# Fitting a minibinder to a DUF2513 protein

A phenylalanine sits just ahead of two glycines in a loop of the target, a DUF2513 domain-containing protein from Burkholderiaceae. An 80-residue minibinder is modelled against this ring, an acidic patch and a second loop bearing a leucine. All structures and binding effects here are predicted by computation, not measured in a laboratory.

Target sequence: MPDAENIDRFNKIASETFAMLYSYFPQGCNFGPEDFDIPKDQFGGVTRDDAAFVFSTVKWLEEEGYLRTKGASLAGDFHGTVLTGKGLAVLKLVPDALANPAPLGEQIQAAVKSGSLAVAKTLLTTALDVGVKYTLARAGFPA

Starting binder: MDEEEIKDDEEVIKRKIRRKFRNKEVGKNWYKLIKKIGPDEVAYIFVSNVLIEEVDEKVLERLRKVAKEELKKQIKKLLQ

Here is the predicted structure of the unmutated complex.
Amino acid sequence: MPDAENIDRFNKIASETFAMLYSYFPQGCNFGPEDFDIPKDQFGGVTRDDAAFVFSTVKWLEEEGYLRTKGASLAGDFHGTVLTGKGLAVLKLVPDALANPAPLGEQIQAAVKSGSLAVAKTLLTTALDVGVKYTLARAGFPA
Amino acid sequence: MDEEEIKDDEEVIKRKIRRKFRNKEVGKNWYKLIKKIGPDEVAYIFVSNVLIEEVDEKVLERLRKVAKEELKKQIKKLLQ
């Protein structure tokens, strides 16, 4: 099942997660799958498949050290979720002063708000690459 | 499940219902459904559709009761 569609779904959900958490930092954020820009039915519900994908994406971000949460509910909602030091450091990075002087977190928020999925994907990929470098540096692997 | 975890899930149920009623058209659709099949059946369907894991029947009954009461509150507000 992993293919370009899954990676695109992941990039979308992860960028929206970062955008949400960056705007709330340092306050805990309570959110669920309905808070994401994914199809809703006439009753405001999302499919079980979409809800599960959101849950898996957020859990992966937690396990990779970008966010911490007080817990997840039986309905797949996350309580009191906030960026970790790694997550914040990554999103505060100003990637290229000549191209765009704004932090990655602000750029991701703008891309998500405008619906610019290709830009959000690029910014998210940059953020995750920086996150790997951050983890290696803290483990004592200097450049 | 301990009591604190169940109460956290109850609050999630309430928040999900309140969020749906922030959209007036969605709220009207829930109201129409409740008028058609009753609040007990709608609460049953709602909880069944939002849970992502199997839980004890006693926990389900609590969540359904909470859903029913919150739906009633939101409909009252919708109709004001």
């Amino acid at each position: 099942m992993p293919d370009a569609e899954n990676i695109d779904r992941f990039n979308k959900i992860a960028s929206e997660t970062f955008a949400m958490l960056y705007s709330y930092f340092p306050q805990g954020c309570n959110f669920g799958p309905e808070d994401f820009d994914i199809p809703k039915d006439q009753f405001g519900g999302v499919t079980r498949d979409d809800a599960a994908f959101v849950f898996s994406t957020v859990k992966w971000l937690e396990e990779e050290g970008y966010l911490r949460t007080k817990g997840a509910s039986l309905a797949g909602d996350f309580h009191g979720t906030v960026l970790t030091g790694k997550g914040l450091a990554v999103l505060k990075l100003v990637p290229d002063a000549l191209a765009n002087p704004a932090p990655l977190g602000e750029q991701i928020q703008a891309a998500v708000k405008s619906g610019s999925l290709a830009v959000a994907k690029t910014l998210l990929t940059t953020a995750l690459d920086v996150g790997v470098k951050y983890t290696l540096a803290r483990a004592g692997f200097p450049a | 499940m301990d009591e604190e975890e169940i109460k956290d899930d109850e609050e999630v149920i309430k928040r999900k219902i309140r969020r749906k009623f922030r959209n007036k058209e969605v709220g009207k659709n829930w109201y129409k459904l409740i008028k058609k099949i009753g609040p007990d059946e709608v609460a049953y369907i709602f909880v069944s559709n939002v849970l992502i894991e199997e839980v004890d029947e006693k926990v389900l009954e609590r969540l359904r009761k909470v859903a029913k009461e919150e739906l009633k509150k939101q409909i009252k507000k919708l109709l004001q």

Mutations are always in the binder. Each variant is made from the template, the best design so far, and its mutations carry forward only if it becomes the new template.

## Variant 1

Problem: Binder Met1 touches target Leu74, while binder Trp30, in helix 2, lies against target Phe43 and hydrogen-bonds to its backbone. Would mutating methionine 1 to tryptophan and tryptophan 30 to serine disrupt binding?

Solution: Yes, predicted binding is severely disrupted. No reliable bound arrangement emerges. Serine probably cannot replace the large ring against target Phe43, though the new tryptophan may also interfere.

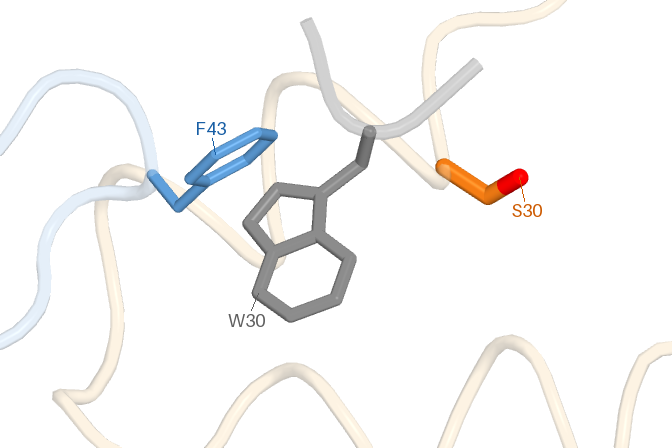
Tryptophan 30 to serine, overlaid on the template's pose near target Phe43, with the old side chain gray, the new orange and target residues blue. Each close-up shows one of several predicted models, with close polar atoms joined by dashes; the text counts only contacts that most of the models share.

## Variant 2

Problem: Binder Asp9, in helix 1, touches target Ser73 and Leu74, hydrogen-bonding to the latter's backbone; binder Arg64, in helix 4, has no lasting contact. Does mutating aspartate 9 to glutamate and arginine 64 to lysine make the binder stick better?

Solution: Yes, predicted binding improves, and this becomes the template. The contacts are unchanged and do not explain the gain, although glutamate's extra reach may ease the hydrogen bond.

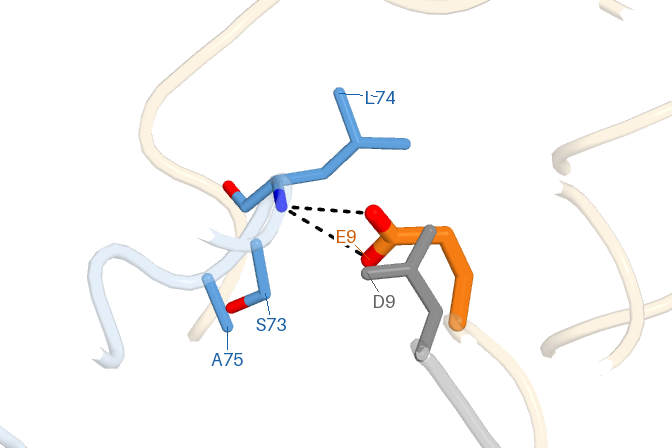
Aspartate 9 to glutamate, with target Ser73, Leu74 and Ala75.

## Variant 3

Problem: In binder helix 1, Glu9 hydrogen-bonds to target Leu74, and Lys20 pairs with target Glu34 and bonds to the target's Gly44 backbone. Does mutating glutamate 9 to lysine and lysine 20 to threonine give better affinity than the template has?

Solution: No, predicted affinity is far poorer. The binder cannot be placed with confidence. Reversing one charge and removing another plausibly loosens two anchors of this helix.

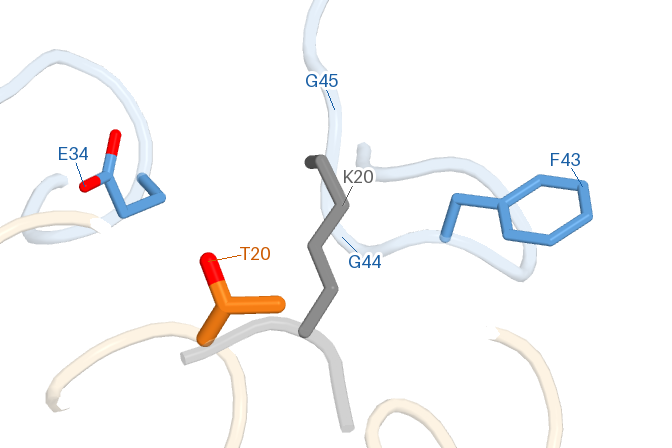
Lysine 20 to threonine, with target Glu34, Phe43 and Gly44.

## Variant 4

Problem: Binder Val50, in helix 3, touches target Ala75, and the following loop residue, Leu51, touches target Leu74. Would valine 50 to methionine with leucine 51 to alanine be expected to raise or lower binding?

Solution: Lower it, most likely. Neither replacement holds a contact, and binder Ile52 leaves target Phe55. Alanine may be too short here, and methionine the wrong shape.

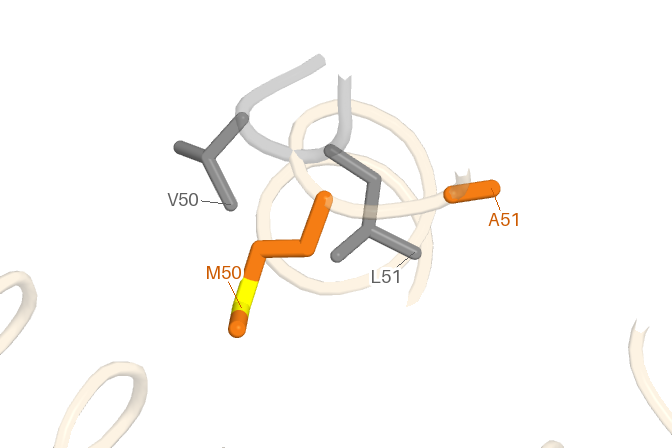
Valine 50 to methionine and leucine 51 to alanine, with the template overlaid on the new pose.

## Variant 5

Problem: Binder Asn49, in helix 3, grazes target Arg48; binder loop residue Glu53 rests on target Leu74. Does mutating asparagine 49 to glutamine and glutamate 53 to tryptophan improve or worsen binding?

Solution: Neither; the prediction looks neutral, so the template stays. The glutamine hydrogen-bonds to target Asp41, and the tryptophan covers target Phe55 and Leu74. Added contacts need not bring a net gain.

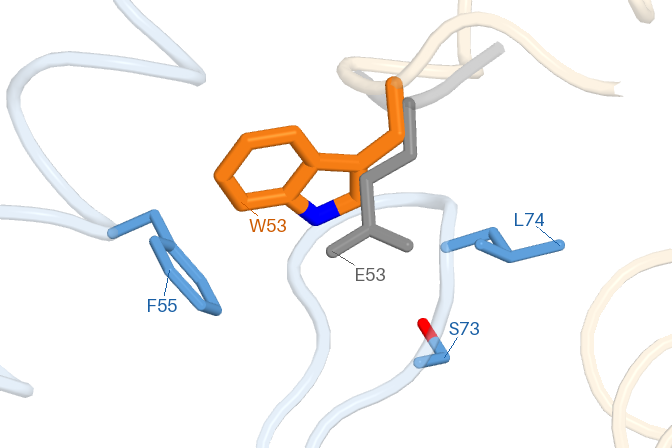
Glutamate 53 to tryptophan, with target Phe55, Ser73 and Leu74.

## Variant 6

Problem: In binder helix 1, Val12 touches target Ser73 and Lys20 pairs with target Glu34. Would valine 12 to threonine with lysine 20 to aspartate disrupt binding?

Solution: Yes, modelled binding weakens. The threonine gains a hydrogen bond to target His79, but the aspartate loses the salt bridge and only brushes target Phe43 and Gly44. Target Glu34 probably repels another acid.

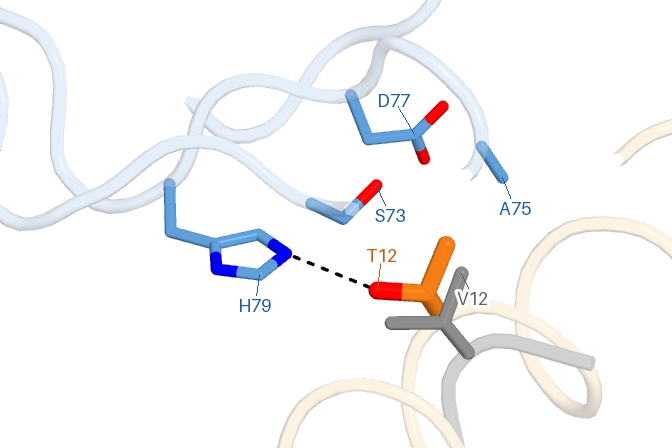
Valine 12 to threonine, with target Ser73, Asp77 and His79.

## Variant 7

Problem: Binder loop residue Ile52 nestles against target Phe55, Ala75 and Gly76 and shares a backbone hydrogen bond with target Leu74, which binder Val55 also touches. Does mutating isoleucine 52 to tyrosine and valine 55 to tryptophan make the binder stick better?

Solution: No, predicted binding worsens. The binder shifts: the tyrosine bonds to the target's Ala72 backbone instead, and the tryptophan finds no steady partner. The rings seem too bulky for the original fit.

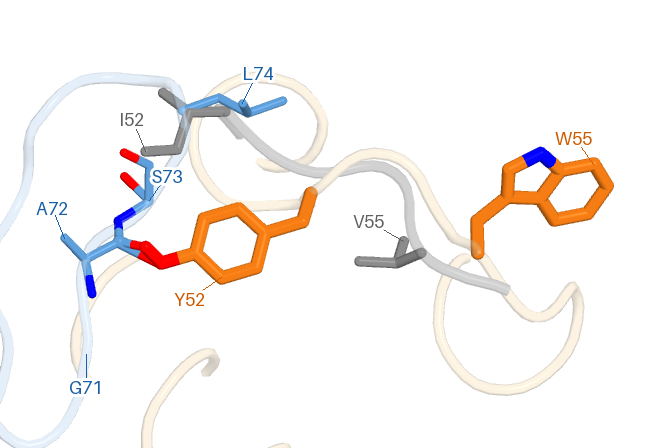
Isoleucine 52 to tyrosine and valine 55 to tryptophan near target Ala72, Ser73 and Leu74, with the template overlaid on the new pose.

## Variant 8

Problem: In binder helix 1, Glu9 holds target Ser73 and Leu74, and Arg19 forms a salt bridge with target Asp35. Does mutating glutamate 9 to arginine and arginine 19 to glutamine give better affinity?

Solution: No, computed affinity is poorer. The binder moves, and the new arginine merely skims target His79. The glutamine hydrogen-bonds to target Asp35 but has no charge. Losing the salt bridge and the bond to target Leu74 may both contribute.

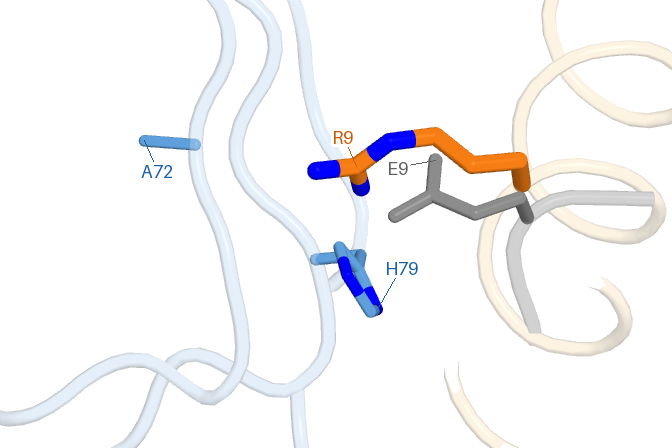
Glutamate 9 to arginine near target Ala72 and His79, with the template overlaid on the new pose.

## Variant 9

Problem: Binder Leu33, in helix 2, meets target Phe43, and binder Val50 meets target Ala75. Would leucine 33 to alanine with valine 50 to phenylalanine be expected to raise or lower binding?

Solution: Lower it, most likely. The alanine hardly reaches target Phe43. The phenylalanine still touches target Ala75, but binder Ile52 no longer does, suggesting a gap at one site and crowding at the other.

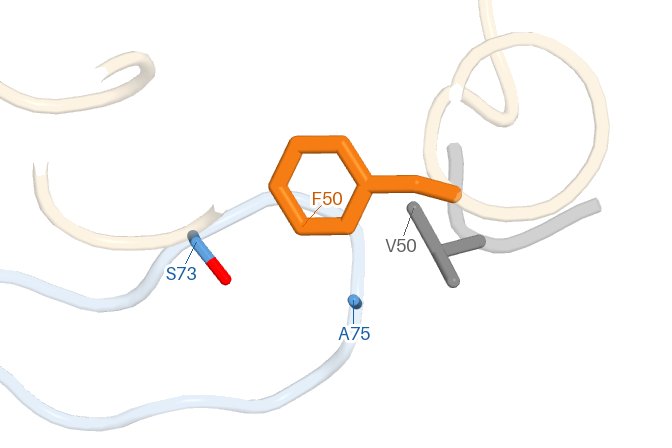
Valine 50 to phenylalanine near target Ser73 and Ala75, with the template overlaid on the new pose.

## Variant 10

Problem: Binder Glu9 touches target Ser73 and Leu74; binder Ser48, in helix 3, bonds through its backbone to target Arg48. Does mutating glutamate 9 to aspartate and serine 48 to asparagine improve or worsen binding?

Solution: It worsens predicted binding. Both positions keep their hydrogen bonds, but the aspartate loses target Ser73 and binder Ile52 loses target Ala75. Together with variant 2, this suggests the longer acid fits better, though neither variant isolates it.

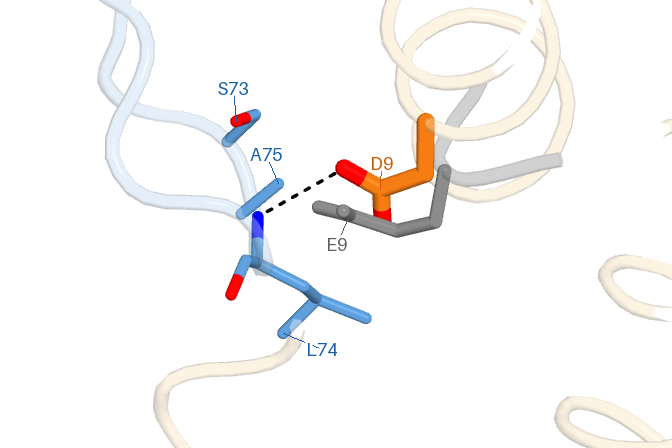
Glutamate 9 to aspartate, with target Ser73, Leu74 and Ala75.

## Variant 11

Problem: In binder helix 2, Asn29 and Leu33 both touch target Phe43, and the asparagine bonds to the target's Gln42 backbone. Would asparagine 29 to serine with leucine 33 to proline disrupt binding?

Solution: Yes, the predicted disruption is large. No dependable complex appears. Proline, lacking a backbone amide hydrogen, probably distorts the helix, and serine may fall short of asparagine's partners.

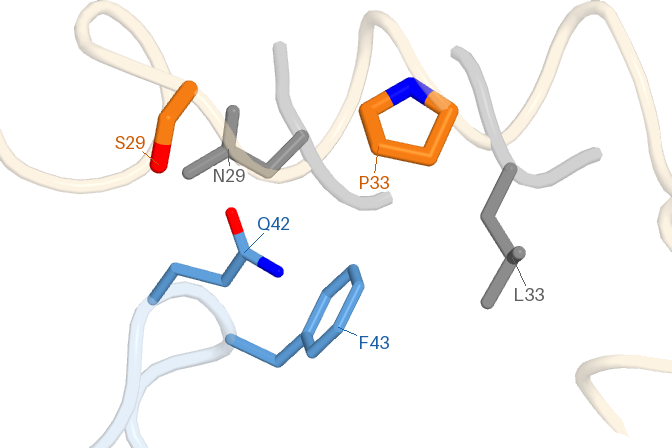
Asparagine 29 to serine and leucine 33 to proline, overlaid on the template's pose near target Gln42 and Phe43.

## Variant 12

Problem: Binder Lys16, in helix 1, bridges target Glu34 and Asp77, and binder Lys20 also pairs with that glutamate. Does mutating lysine 16 to isoleucine and lysine 20 to methionine make the binder stick better?

Solution: No, modelled binding is worse. The isoleucine touches target Asp77 and the methionine target Gly44, but the lysines' salt bridges vanish. Nonpolar side chains likely compensate poorly for these target charges.

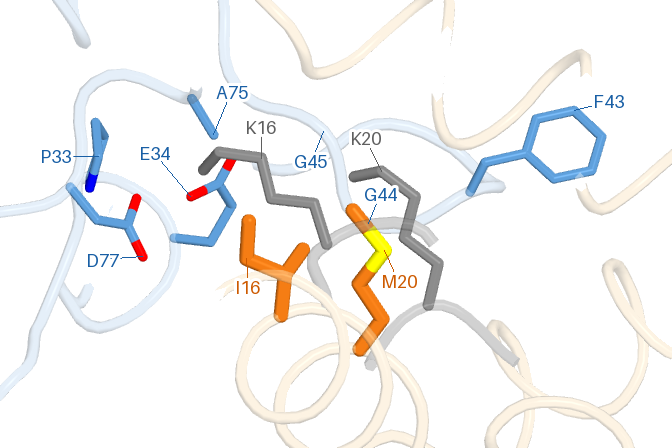
Lysine 16 to isoleucine and lysine 20 to methionine, with target Glu34, Gly44 and Asp77.

## Variant 13

Problem: Binder Lys16 pairs with target Glu34 and Asp77, while binder Trp30 lies against target Phe43. Does mutating lysine 16 to histidine and tryptophan 30 to valine give better affinity?

Solution: No, expected affinity is much poorer. The binder's placement becomes uncertain. Histidine is shorter and mostly uncharged, and valine has no ring, so both charge pairing and packing may suffer.

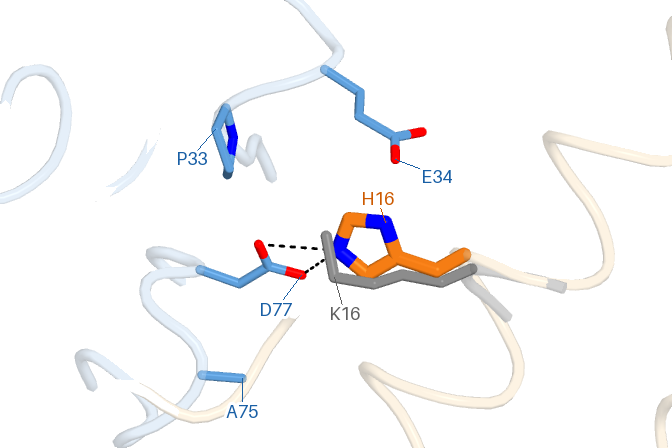
Lysine 16 to histidine, with target Glu34, Ala75 and Asp77.

## Variant 14

Problem: Binder Lys20 reaches target Glu34 and Gly44, and binder Trp30 both touches and hydrogen-bonds to target Phe43. Would lysine 20 to arginine with tryptophan 30 to tyrosine be expected to raise or lower binding?

Solution: Raise it, most likely, and this becomes the template. The arginine keeps the salt bridge, and the tyrosine stays against target Phe43 without the hydrogen bond. Preserving charge and aromatic character probably makes the pair tolerable, but the contacts do not explain the gain.

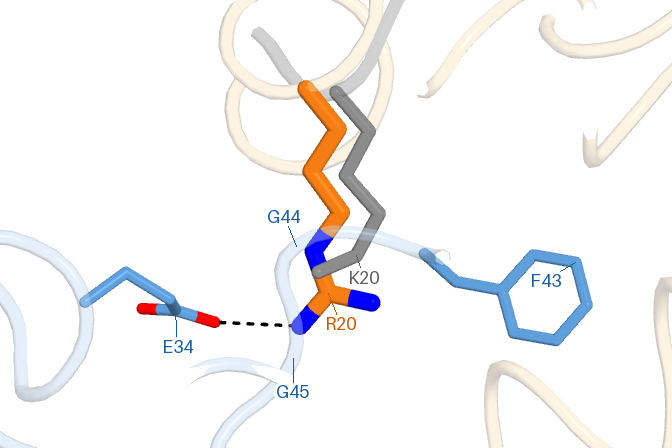
Lysine 20 to arginine, with target Glu34, Phe43 and Gly44.

## Variant 15

Problem: Binder Arg20 pairs with target Glu34, and binder Val26, in helix 2, touches target Phe43. Does mutating arginine 20 to lysine and valine 26 to glutamate improve or worsen binding?

Solution: It greatly worsens predicted binding. No trustworthy pose remains. Since lysine serves at position 20 in earlier templates, the likelier cause is glutamate's charge against the target's nonpolar ring.

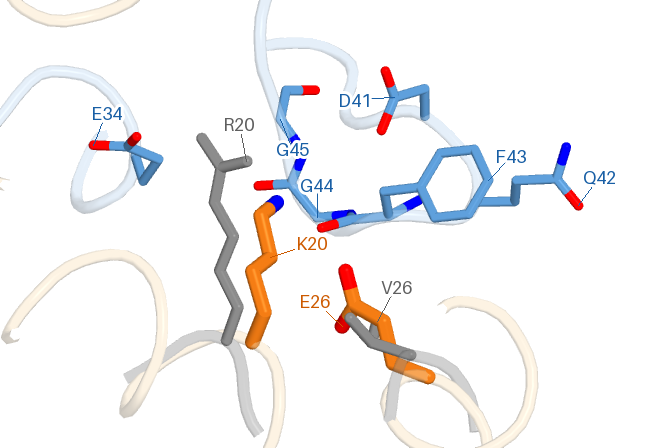
Arginine 20 to lysine and valine 26 to glutamate, overlaid on the template's pose near target Glu34, Phe43 and Gly44.

## Variant 16

Problem: Binder Lys16 bridges target Glu34 and Asp77, and binder Val26 rests on target Phe43. Would lysine 16 to histidine with valine 26 to serine disrupt binding?

Solution: Yes, computed binding falls sharply. The model settles on no clear arrangement. Histidine recurs from variant 13, casting suspicion on the lost charge, but small, polar serine may also leave target Phe43 poorly covered.

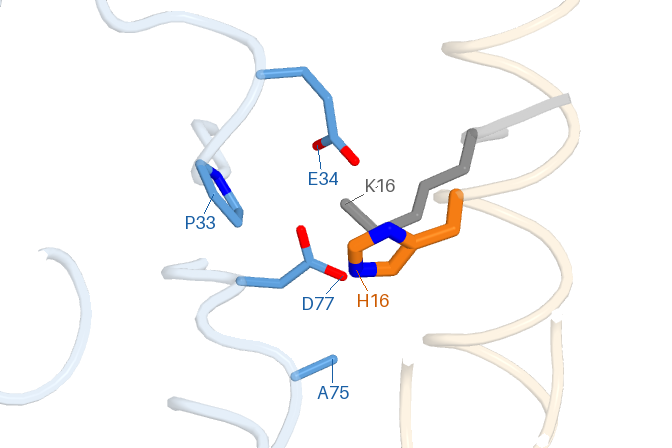
Lysine 16 to histidine, with target Pro33, Glu34 and Asp77.

## Variant 17

Problem: Binder Glu53 lies on target Leu74; binder Leu63, in helix 4, has no regular target partner. Does mutating glutamate 53 to leucine and leucine 63 to isoleucine make the binder stick better?

Solution: Yes, predicted binding improves, and this becomes the template. Binder Leu53 touches target Phe55 and Leu74 and adds a backbone hydrogen bond with the latter, which the isoleucine only grazes. Tryptophan reaches the same pair without benefit in variant 5, so the backbone pairing may matter more than nonpolar contact alone. Either mutation could encourage it.

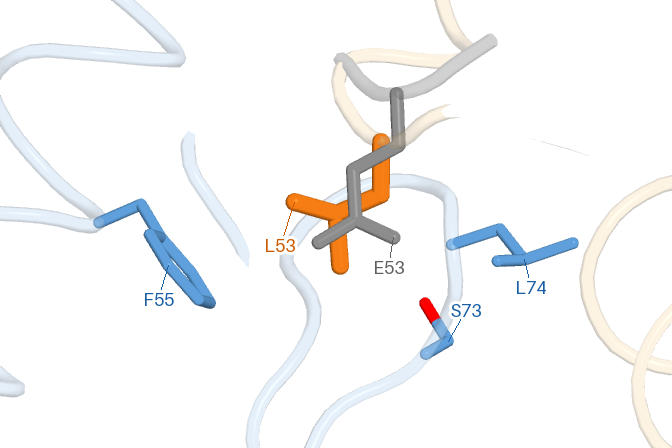
Glutamate 53 to leucine, with target Phe55, Ser73 and Leu74.

## Variant 18

Problem: Binder Leu51 touches target Leu74 and Ala75; binder Ile52 meets target Ala51, Phe55, Ala75 and Gly76. Does mutating leucine 51 to glycine and isoleucine 52 to methionine give better affinity?

Solution: No, predicted affinity is far poorer. The glycine makes scant contact, the methionine touches only target Leu74 and Ala75, and the backbone pairing at binder positions 52 and 53 disappears. These more flexible residues probably cannot hold the loop's shape.

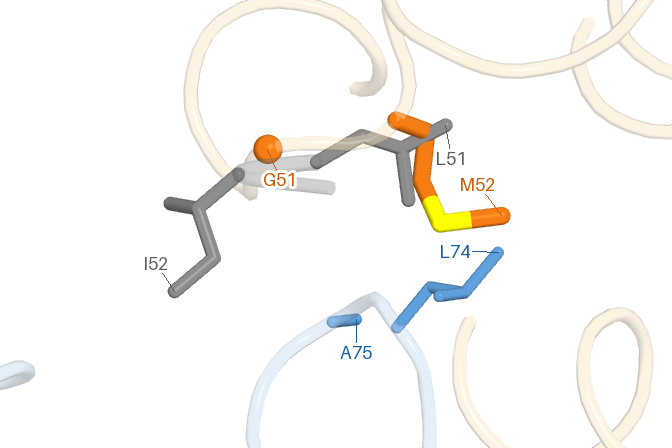
Leucine 51 to glycine and isoleucine 52 to methionine near target Leu74 and Ala75, with the template overlaid on the new pose.

## Variant 19

Problem: Binder Arg20 pairs with target Glu34 and bonds to the target's Phe43 backbone; binder Leu51 covers target Leu74 and Ala75. Would arginine 20 to phenylalanine with leucine 51 to tryptophan be expected to raise or lower binding?

Solution: Lower it, most likely by a wide margin. The binder shifts, the phenylalanine meets target Glu34 without a salt bridge, and the tryptophan only brushes the target. Binder Ile52 also loses its backbone bond. Lost charge and excess bulk may both be responsible.

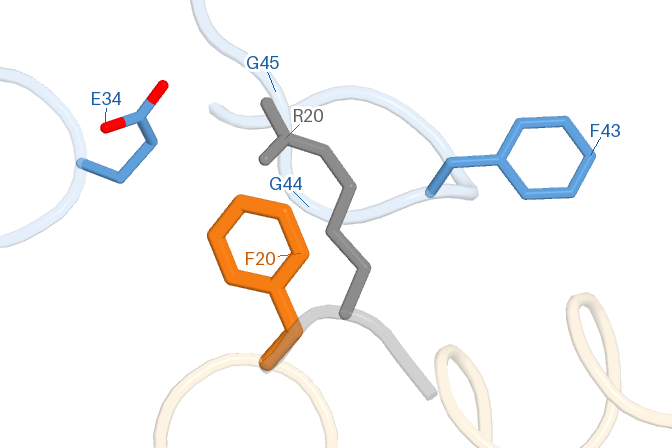
Arginine 20 to phenylalanine, with target Glu34, Phe43 and Gly44.

## What this target wants

The best design is variant 17, predicted to bind far better than the start. It carries aspartate 9 to glutamate, lysine 20 to arginine, tryptophan 30 to tyrosine, glutamate 53 to leucine, leucine 63 to isoleucine and arginine 64 to lysine.

Final binder: MDEEEIKDEEEVIKRKIRRRFRNKEVGKNYYKLIKKIGPDEVAYIFVSNVLILEVDEKVLERIKKVAKEELKKQIKKLLQ

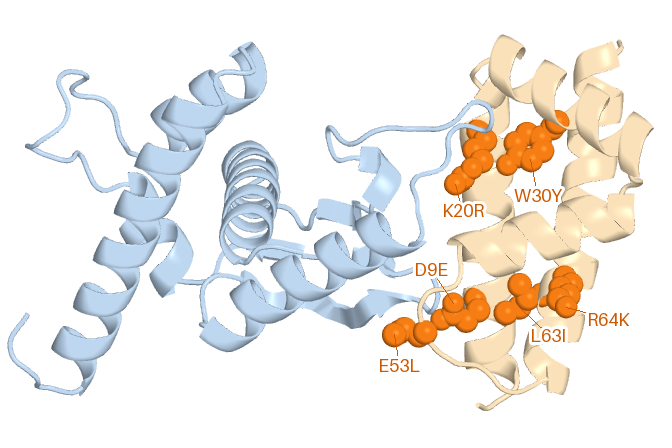
The final complex, with the target pale blue, the binder pale orange and side chains that differ from the start as orange spheres.

Because the mutations come in pairs, preferences at single positions are inferences. Along binder helix 1, the predictions favor glutamate at 9, to reach the target's Leu74 backbone, and long, positive side chains at 16, 19 and 20, facing target Glu34, Asp35 and Asp77. Around target Phe43, they favor an intact binder helix 2 presenting Val26, Asn29, Leu33 and an aromatic ring at 30. Against target Phe55, Leu74 and Ala75, they favor branched, nonpolar residues at binder positions 50 to 53, with the backbone paired to target Leu74.

The predictions argue against a positive charge at binder position 9, neutral or acidic residues facing the target's acids, and shrunken side chains, charge or proline beside target Phe43. At binder positions 50 to 52, they disfavor both very small residues and bulky rings.